The target is the Asp23/Gls24 family envelope stress response protein from Candidatus Acetothermia bacterium; the sequence shown may be one domain of it.

Target sequence: MAEARVEVQLPFGRLVLRPEVLAAIVGKTVDQIEGVKLWHPKGFMGVLGGESGVELDFPEPGVISVNVKIAVMYGYPVHEVAQGVQQAVREALEGFAGVRAKEVNVYVQEVFLPELELEGGEDAAE

Starting binder, the first working design: MSRLRLSSRELRRFARLFRRRPGGEVRRVSDDEYEFVYEDGSSRIFMSRSAAIAFYAWLLANQ

Co-folded model of the target and the binder:
Amino acid sequence: MAEARVEVQLPFGRLVLRPEVLAAIVGKTVDQIEGVKLWHPKGFMGVLGGESGVELDFPEPGVISVNVKIAVMYGYPVHEVAQGVQQAVREALEGFAGVRAKEVNVYVQEVFLPELELEGGEDAAE
Amino acid sequence: MSRLRLSSRELRRFARLFRRRPGGEVRRVSDDEYEFVYEDGSSRIFMSRSAAIAFYAWLLANQ
Repeated sequence: MAEARVEVQLPFGRLVLRPEVLAAIVGKTVDQIEGVKLWHPKGFMGVLGGESGVELDFPEPGVISVNVKIAVMYGYPVHEVAQGVQQAVREALEGFAGVRAKEVNVYVQEVFLPELELEGGEDAAE
Repeated sequence: MSRLRLSSRELRRFARLFRRRPGGEVRRVSDDEYEFVYEDGSSRIFMSRSAAIAFYAWLLANQ
């Protein structure tokens, strides 16, 4: 009864999706969106954890609920990019894994500064 | 300068700016969490206190 997985019945058998695979799909999707990155706890544990910004819940068979923590680059319209993340994650999970996403909650943990105007390599080169 | 939290007056102004663009409502869920409720009701977006303050400052600078 402590199953934390999704099972999908297919014509040729049963597909069992483990939480780490689903979390990886979410993280990959977030990484593809401009001005956004997956948030993770700072410090030593955050570096080792890798996917602490994604939480999954399995309210019923074939159904998933997702909480995803992101950081948004300053200068982007936070609400629009957060909605974009929500939509992209839902589509990726439903399209790739064949699951139904009951909800996708997006949590903007921080806003970070761009490095663009200080990236003139020669000036910052030592 | 950085701020520790939004006052009630600032939160109301934030909500007013949010209604104009992008549209919807902002509400404080707890000391460190704000929820953004869009007009269609289907979106569940949350921000930490620091992220909300940064976004509010950005909205003020761009009004």

The structures and binding effects described here are all computed predictions, and none has been measured in an experiment.

## Candidate 1: arginine 44 to lysine

Q: Arg44 lies on the binder's third strand. Does the substitution arginine 44 to lysine, which keeps the positive charge, help or hurt?

A: It is predicted to bind worse, so the working design keeps Arg44. There, Arg44 forms a salt bridge with the target's Glu103 and pairs backbone to backbone with the target's Val106. With lysine, the model no longer places the binder on the target with confidence. Since the charge is kept, charge alone cannot account for the drop; the different shape of lysine may matter.

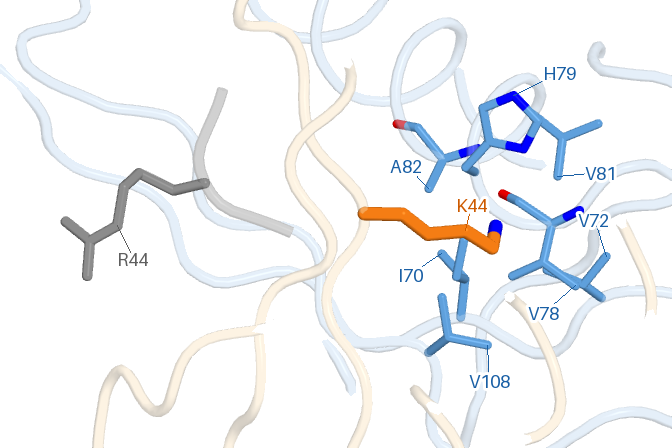
Arginine 44 to lysine, with the old side chain in gray, the new one in orange and target residues Ile70, Val72, Val78, His79, Val81, Ala82 and Val108 in blue, the variant laid onto the earlier pose. In every panel, a dashed line is a polar contact in that particular model; the text counts only contacts that most of the models share.

## Candidate 2: alanine 51 to lysine

Q: Ala51 sits on the binder's second helix. What happens with the substitution alanine 51 to lysine?

A: Predicted binding is reduced, and Ala51 stays. The small alanine rests against the target's Val108 and Glu110, whereas the lysine variant gets no dependable placement. A long, charged side chain is probably a poor fit beside Val108, even with an acidic residue nearby.

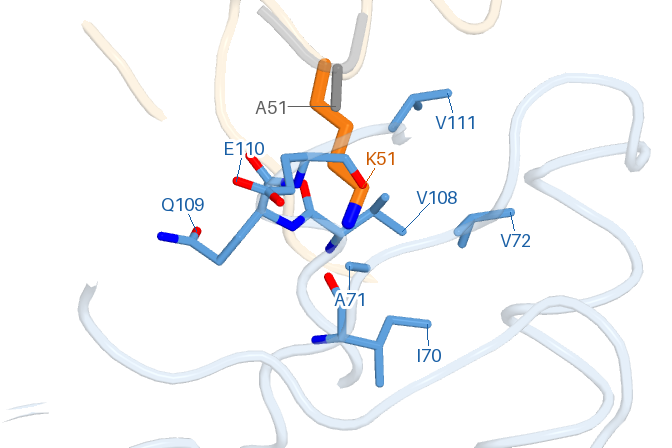
Alanine 51 to lysine, laid onto the earlier pose, with target residues Ile70, Ala71, Val72, Val108, Gln109, Glu110 and Val111.

## Candidate 3: aspartate 32 to leucine

Q: Asp32 is in a binder loop. Is the substitution aspartate 32 to leucine tolerated?

A: No, it comes out behind in the prediction, and Asp32 is retained. Asp32 has no lasting contact with the target in the working design, and the leucine variant has no reliable pose to examine. The contacts therefore leave this result unexplained.

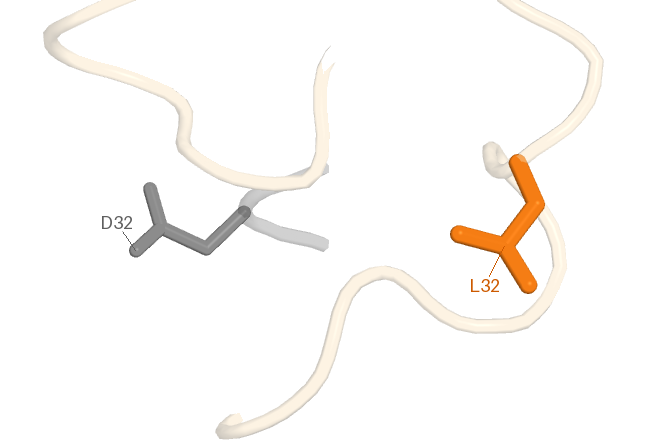
Aspartate 32 to leucine, laid onto the earlier pose, with no target residue close enough to be drawn.

## Candidate 4: serine 48 to aspartate

Q: Ser48 is on the third strand. How does the substitution serine 48 to aspartate fare?

A: It is predicted to be deleterious, so Ser48 remains. In the working design Ser48 pairs through its backbone with the target's Val108, while its side chain hydrogen-bonds to the backbone of Gln109 and touches that residue. The aspartate variant yields no pose worth trusting. The added negative charge, close to the target's Glu110, is a plausible cause.

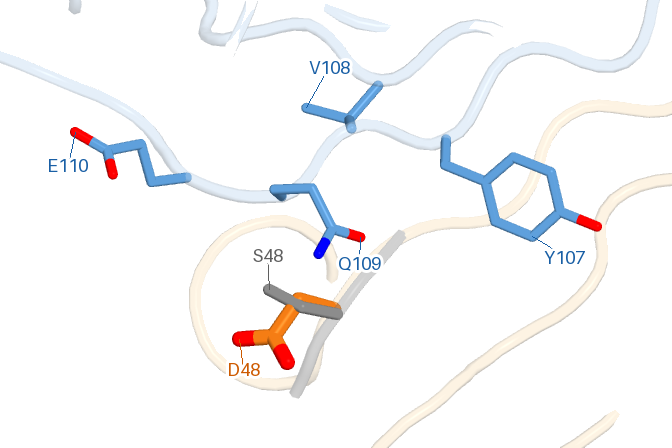
Serine 48 to aspartate, with target residues Tyr107, Val108, Gln109 and Glu110.

## Candidate 5: serine 42 to alanine with isoleucine 45 to arginine

Q: Two substitutions arrive together: serine 42 to alanine in a loop, and isoleucine 45 to arginine on the third strand. Does the pair help?

A: The pair is predicted to be damaging, and neither change is carried forward. Ser42 has no steady contact with the target, while Ile45 packs against the target's Ala82. The model finds no convincing arrangement for the double variant. Swapping a greasy side chain for a charged one beside Ala82 is the likelier problem, but the two effects are not separated.

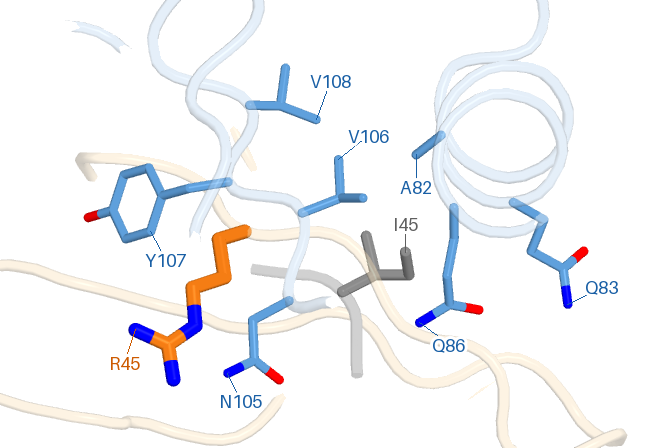
Isoleucine 45 to arginine, laid onto the earlier pose, with target residues Ala82, Gln83, Gln86, Asn105, Val106, Tyr107 and Val108.

## Candidate 6: glutamate 33 to isoleucine

Q: Glu33 is on the second strand. Does the greasy replacement in glutamate 33 to isoleucine improve matters?

A: Predicted binding is worse with isoleucine, and Glu33 stays in the working design. Glu33 only grazes the target's Tyr107, and the variant's position on the target is uncertain. So slight a contact does not explain the loss.

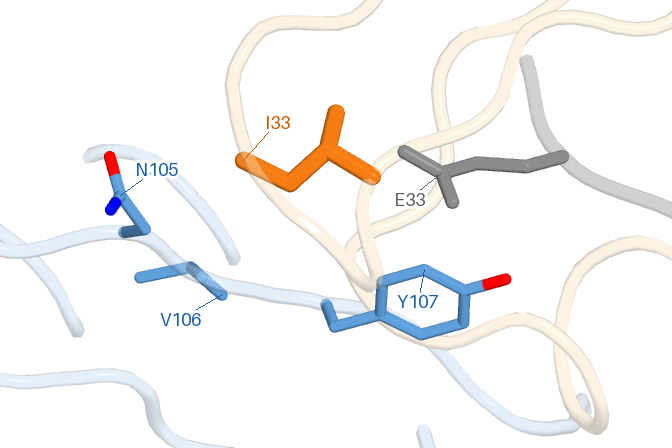
Glutamate 33 to isoleucine, laid onto the earlier pose, with target residues Asn105, Val106 and Tyr107.

## Candidate 7: glutamate 33 to lysine

Q: What if the charge at the same position is reversed, with glutamate 33 to lysine?

A: This too comes out behind in the prediction, leaving Glu33 in place. The starting contact is the same faint one with the target's Tyr107, and again no firm pose emerges. Both a greasy and a positively charged residue fall short here, for reasons the contacts do not show.

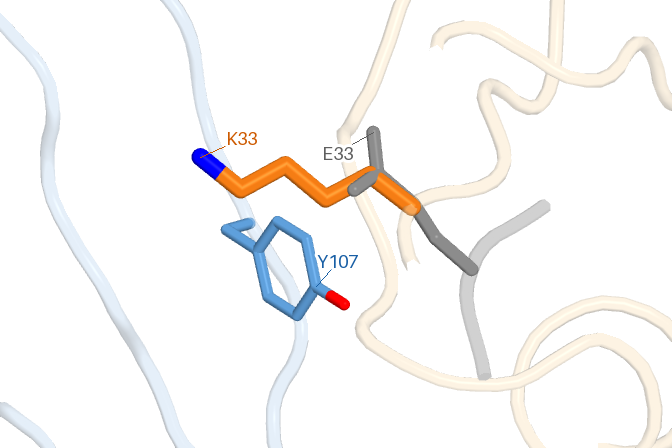
Glutamate 33 to lysine, laid onto the earlier pose, with target residue Tyr107.

## Candidate 8: tryptophan 58 to valine

Q: Trp58 is near the end of the second helix. Can the much smaller side chain of tryptophan 58 to valine take its place?

A: The substitution is predicted to be disadvantageous, so Trp58 is kept. Its broad aromatic side chain packs on the target's Tyr74; the valine variant has no well-defined placement. Valine probably covers too little of that surface.

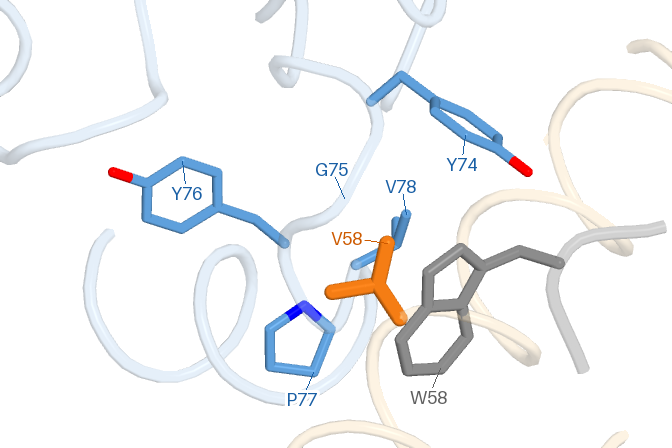
Tryptophan 58 to valine, laid onto the earlier pose, with target residues Tyr74, Gly75, Tyr76, Pro77 and Val78.

## Candidate 9: serine 43 to aspartate

Q: Ser43 is in the loop leading into the third strand. What does the substitution serine 43 to aspartate do?

A: It is predicted to bind better, and Asp43 joins the working design. Ser43 hydrogen-bonds to the target's Gln83 and Gln86. Asp43 instead forms a salt bridge with the target's Arg90, and its side chain hydrogen-bonds to the backbone of Val104. It also packs against Glu103 and Val104, and its own backbone bonds to Gln86. Elsewhere, the binder's Phe55 loses its contact with Val78. The gain likely comes from pairing a negative charge with Arg90.

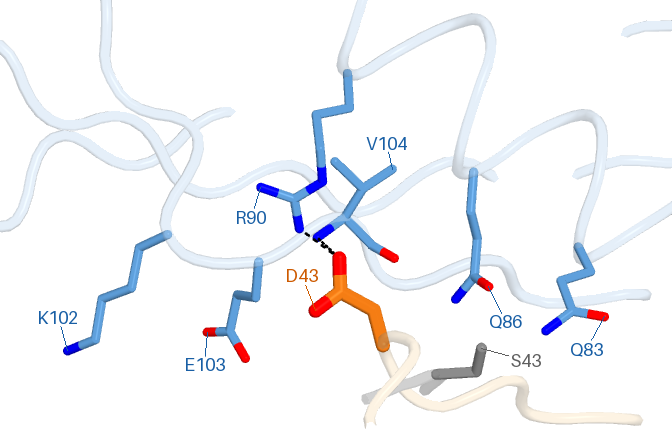
Serine 43 to aspartate, with target residues Gln83, Gln86, Arg90, Lys102, Glu103 and Val104.

## Candidate 10: arginine 44 to glutamine

Q: With Asp43 in place, how does the uncharged but polar option, arginine 44 to glutamine, perform?

A: Predicted binding is reduced, and Arg44 stays. The salt bridge to the target's Glu103 disappears. Gln44 keeps a backbone hydrogen bond to Gln86 and gains backbone bonds to Asn105 and Val106, while the binder's Tyr38 and Phe55 pick up contacts with His79 and Val78. Losing the charge opposite Glu103 may be costly, but lysine 44 also falls behind with its charge intact, so that is not the whole story.

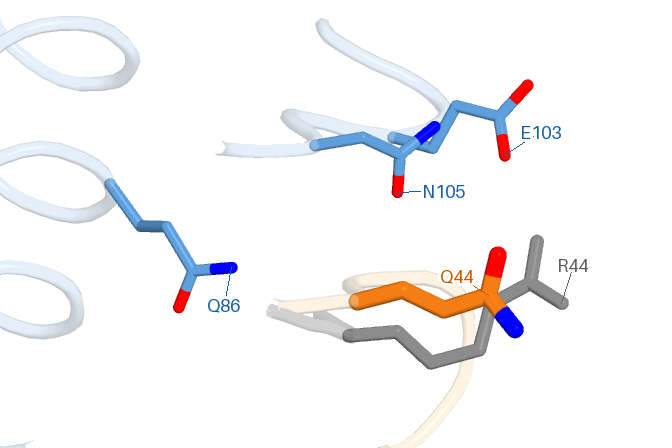
Arginine 44 to glutamine, with target residues Gln86, Glu103 and Asn105.

## Candidate 11: phenylalanine 18 to tyrosine with phenylalanine 46 to tyrosine

Q: Two substitutions each add a hydroxyl group: phenylalanine 18 to tyrosine on the first helix, and phenylalanine 46 to tyrosine on the third strand. What is the joint effect?

A: The pair comes out ahead in the prediction, and both tyrosines are carried forward. Phe18 has no steady contact, but Tyr18 packs on the target's His79 and hydrogen-bonds to it. Tyr46 keeps its backbone pairing with Val106 and Val108 and its packing on Tyr107, but loses contact with Asn105. Some contacts elsewhere appear and others vanish. The added polarity may help, though this test cannot say at which position.

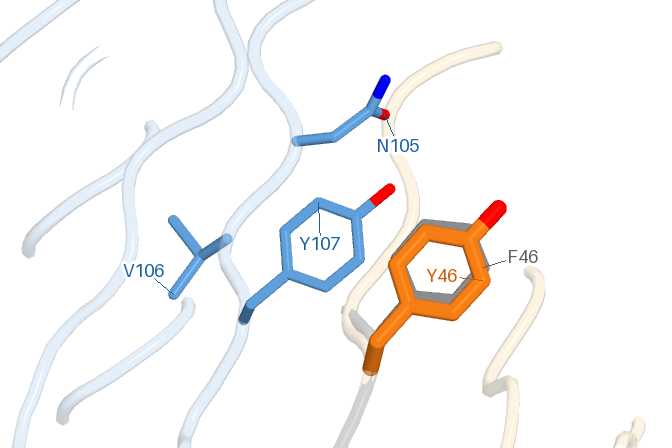
Phenylalanine 46 to tyrosine, with target residues Asn105, Val106 and Tyr107.

## Candidate 12: tyrosine 18 to serine

Q: Does the working design depend on its new first-helix tyrosine, or can tyrosine 18 become serine?

A: The substitution is predicted to be neutral, and the working design keeps Tyr18. Ser18 loses both contacts with the target's His79, yet the binder's Trp58 now packs on that histidine and Tyr38 hydrogen-bonds to its backbone. These replacements may offset the loss. Tyr18 therefore looks dispensable, which hints that Tyr46 matters more in the previous pair without proving it.

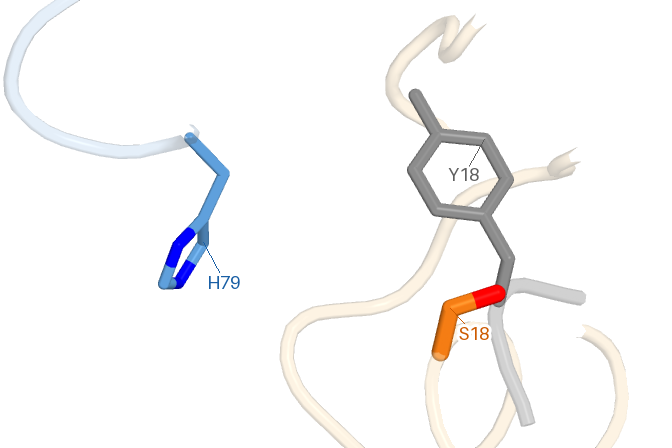
Tyrosine 18 to serine, with target residue His79.

## Candidate 13: serine 48 to valine

Q: Aspartate has been tried at position 48. What about a greasy side chain, serine 48 to valine?

A: Predicted binding is improved, so Val48 enters the working design. The side-chain hydrogen bond to the backbone of the target's Gln109 is lost, but the backbone pairing with Val108 and the packing on Gln109 remain. A greasy side chain at this spot seems to be worth more than that one hydrogen bond.

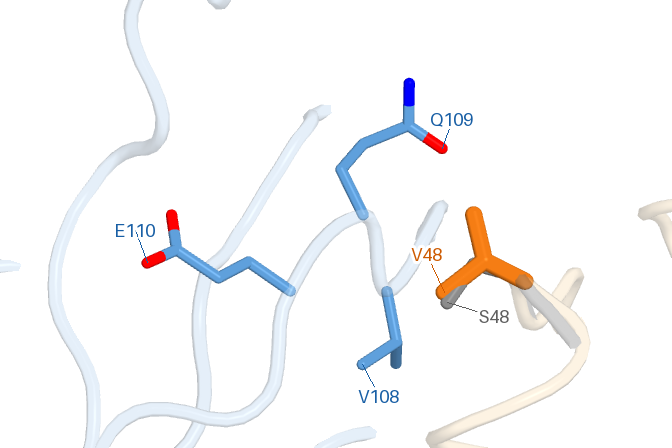
Serine 48 to valine, with target residues Val108, Gln109 and Glu110.

## Candidate 14: glutamate 33 to aspartate

Q: Glutamate 33 to aspartate keeps the negative charge and only shortens the side chain. Is that mild enough?

A: It is predicted to bind far worse, and Glu33 stays. All that visibly changes is the loss of a faint brush with the target's Tyr107. That is too little to explain so large a drop, so the cause remains open.

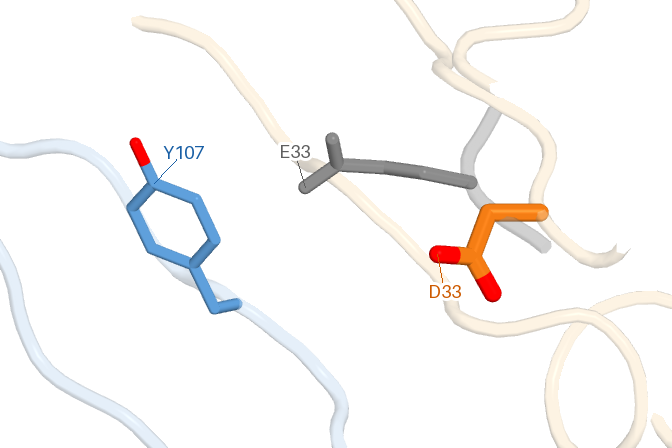
Glutamate 33 to aspartate, with target residue Tyr107.

## Candidate 15: aspartate 43 to serine with valine 48 to serine

Q: Here two positions return to their starting residues at once: aspartate 43 to serine and valine 48 to serine. What follows?

A: The double reversal comes out far behind in the prediction, and the working design keeps Asp43 and Val48. It gives up Asp43's salt bridge with the target's Arg90 and its bond to the backbone of Val104, along with Val48's greasy contact with Gln109. No secure pose results. Both losses probably contribute, in unknown shares.

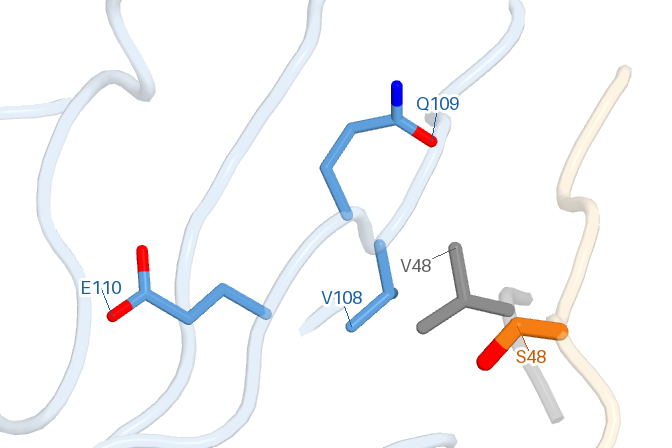
Valine 48 to serine, laid onto the earlier pose, with target residues Val108, Gln109 and Glu110.

## Candidate 16: isoleucine 45 to valine

Q: Isoleucine 45 to valine trims a greasy side chain by a single carbon. Does it matter?

A: In the prediction it matters a great deal: the substitution is strongly deleterious, and Ile45 is retained. Ile45 packs on the target's His79, Ala82 and Gln86, whereas Val45 reaches only Ala82. The binder's Tyr38 also loses a hydrogen bond to Gln83. The shorter side chain likely fills the site less well.

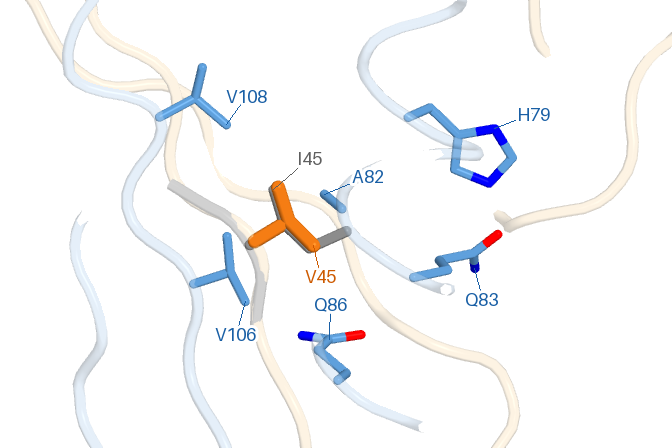
Isoleucine 45 to valine, with target residues His79, Ala82, Gln83, Gln86, Val106 and Val108.

## Candidate 17: tyrosine 38 to phenylalanine with arginine 44 to leucine

Q: Two substitutions remove polar groups: tyrosine 38 to phenylalanine in a loop, and arginine 44 to leucine on the third strand. Can the interface spare them?

A: The pair is predicted to be severely damaging, and neither change is kept. Tyr38 hydrogen-bonds to the target's Gln83 and Gln86 and packs on both, while Arg44 now makes only backbone bonds, to Gln86, Asn105 and Val106. The double variant has no credible pose. Losing Tyr38's hydroxyl beside two glutamines may hurt, but the shares cannot be divided.

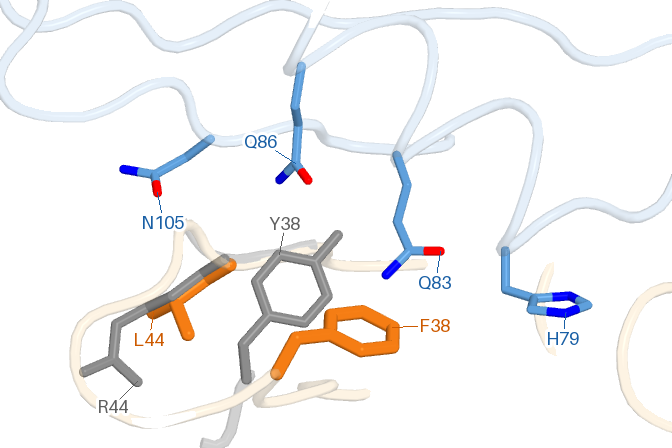
Arginine 44 to leucine and tyrosine 38 to phenylalanine, with target residues His79, Gln83, Gln86 and Asn105.

## Candidate 18: proline 22 to tyrosine

Q: Pro22 is on the first helix. What does the substitution proline 22 to tyrosine bring?

A: It is predicted to be advantageous, and Tyr22 joins the working design. Pro22 just skims the target's His79, while Tyr22 packs on it and hydrogen-bonds to Glu80. In exchange, the binder's Tyr38 loses a hydrogen bond to Gln83 and its packing on Gln86. The larger aromatic side chain, with a polar group, probably makes fuller use of this spot.

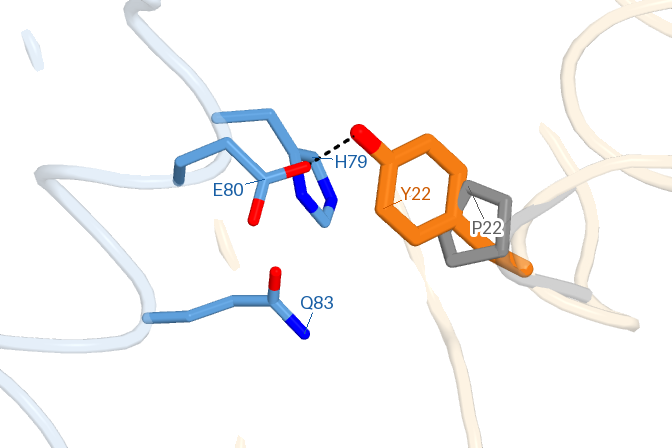
Proline 22 to tyrosine, with target residues His79, Glu80 and Gln83.

## Candidate 19: arginine 44 to glutamate

Q: Finally for position 44, does a reversed charge work, with arginine 44 to glutamate?

A: Predicted binding is worse, so Arg44 stays. The backbone bonds to the target's Gln86, Asn105 and Val106 are all unchanged; nearby, Tyr38 gains a hydrogen bond to Gln83 but loses its packing on His79. The contacts do not settle the matter, though a negative charge near the target's Glu103 is unlikely to help.

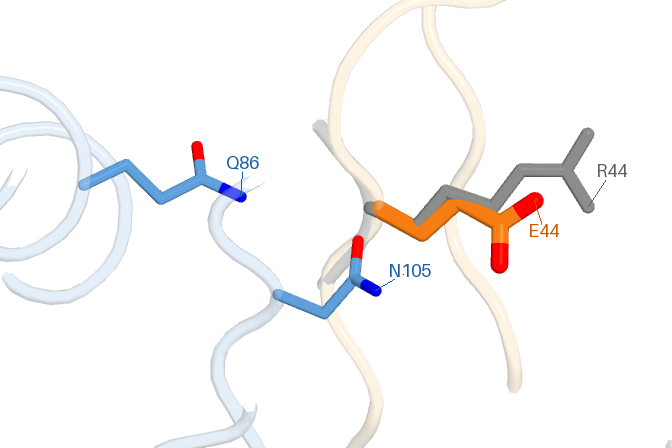
Arginine 44 to glutamate, with target residues Gln86 and Asn105.

## The final design

The best design overall is the working design after proline 22 to tyrosine. It carries Tyr18, Tyr22, Asp43, Tyr46 and Val48, and is predicted to bind far better than the start.

Final binder: MSRLRLSSRELRRFARLYRRRYGGEVRRVSDDEYEFVYEDGSDRIYMVRSAAIAFYAWLLANQ

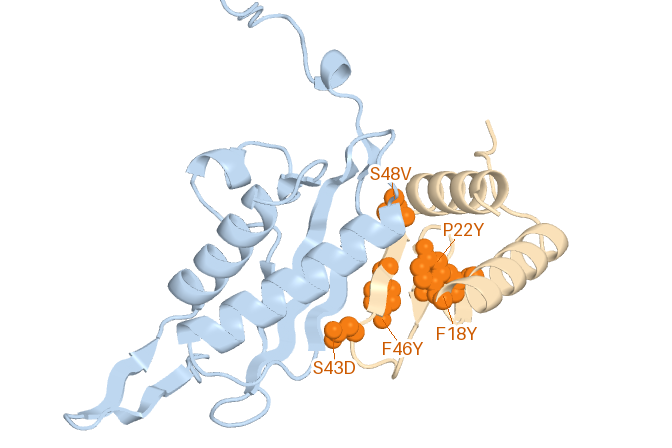
The whole final complex, with the target in pale blue, the binder in pale orange and the side chains that differ from the start as orange spheres.

## What this target wants from a binder

The predictions favor a binder whose third strand pairs with the target's strand around Val106 and Val108, flanked by side chains matched to their neighbors. At position 43 they favor an acidic residue, which can meet the target's Arg90. Position 45 calls for a full-sized greasy side chain against His79, Ala82 and Gln86: valine falls short, and arginine fails in a paired test. Position 48 favors valine over serine, and aspartate is best avoided.

On the helices, tyrosine at 22 suits His79 and Glu80, small alanine at 51 is preferred to lysine beside Val108, and broad tryptophan at 58 is preferred to valine. Position 18 is forgiving, since tyrosine and serine score alike. Tyrosine at 46 looks favorable, but it was only tested alongside the change at 18. Tyr38 is probably worth keeping, though its only test also altered Arg44.

Some advice rests on outcomes without a clear cause. Arg44 outperforms lysine, glutamine and glutamate, and leucine fails in a pair. Glu33 outperforms isoleucine, lysine and aspartate despite hardly meeting the target, and Asp32 outperforms leucine without meeting it at all. The predictions favor leaving all three alone, a reminder that a residue can matter without an obvious contact.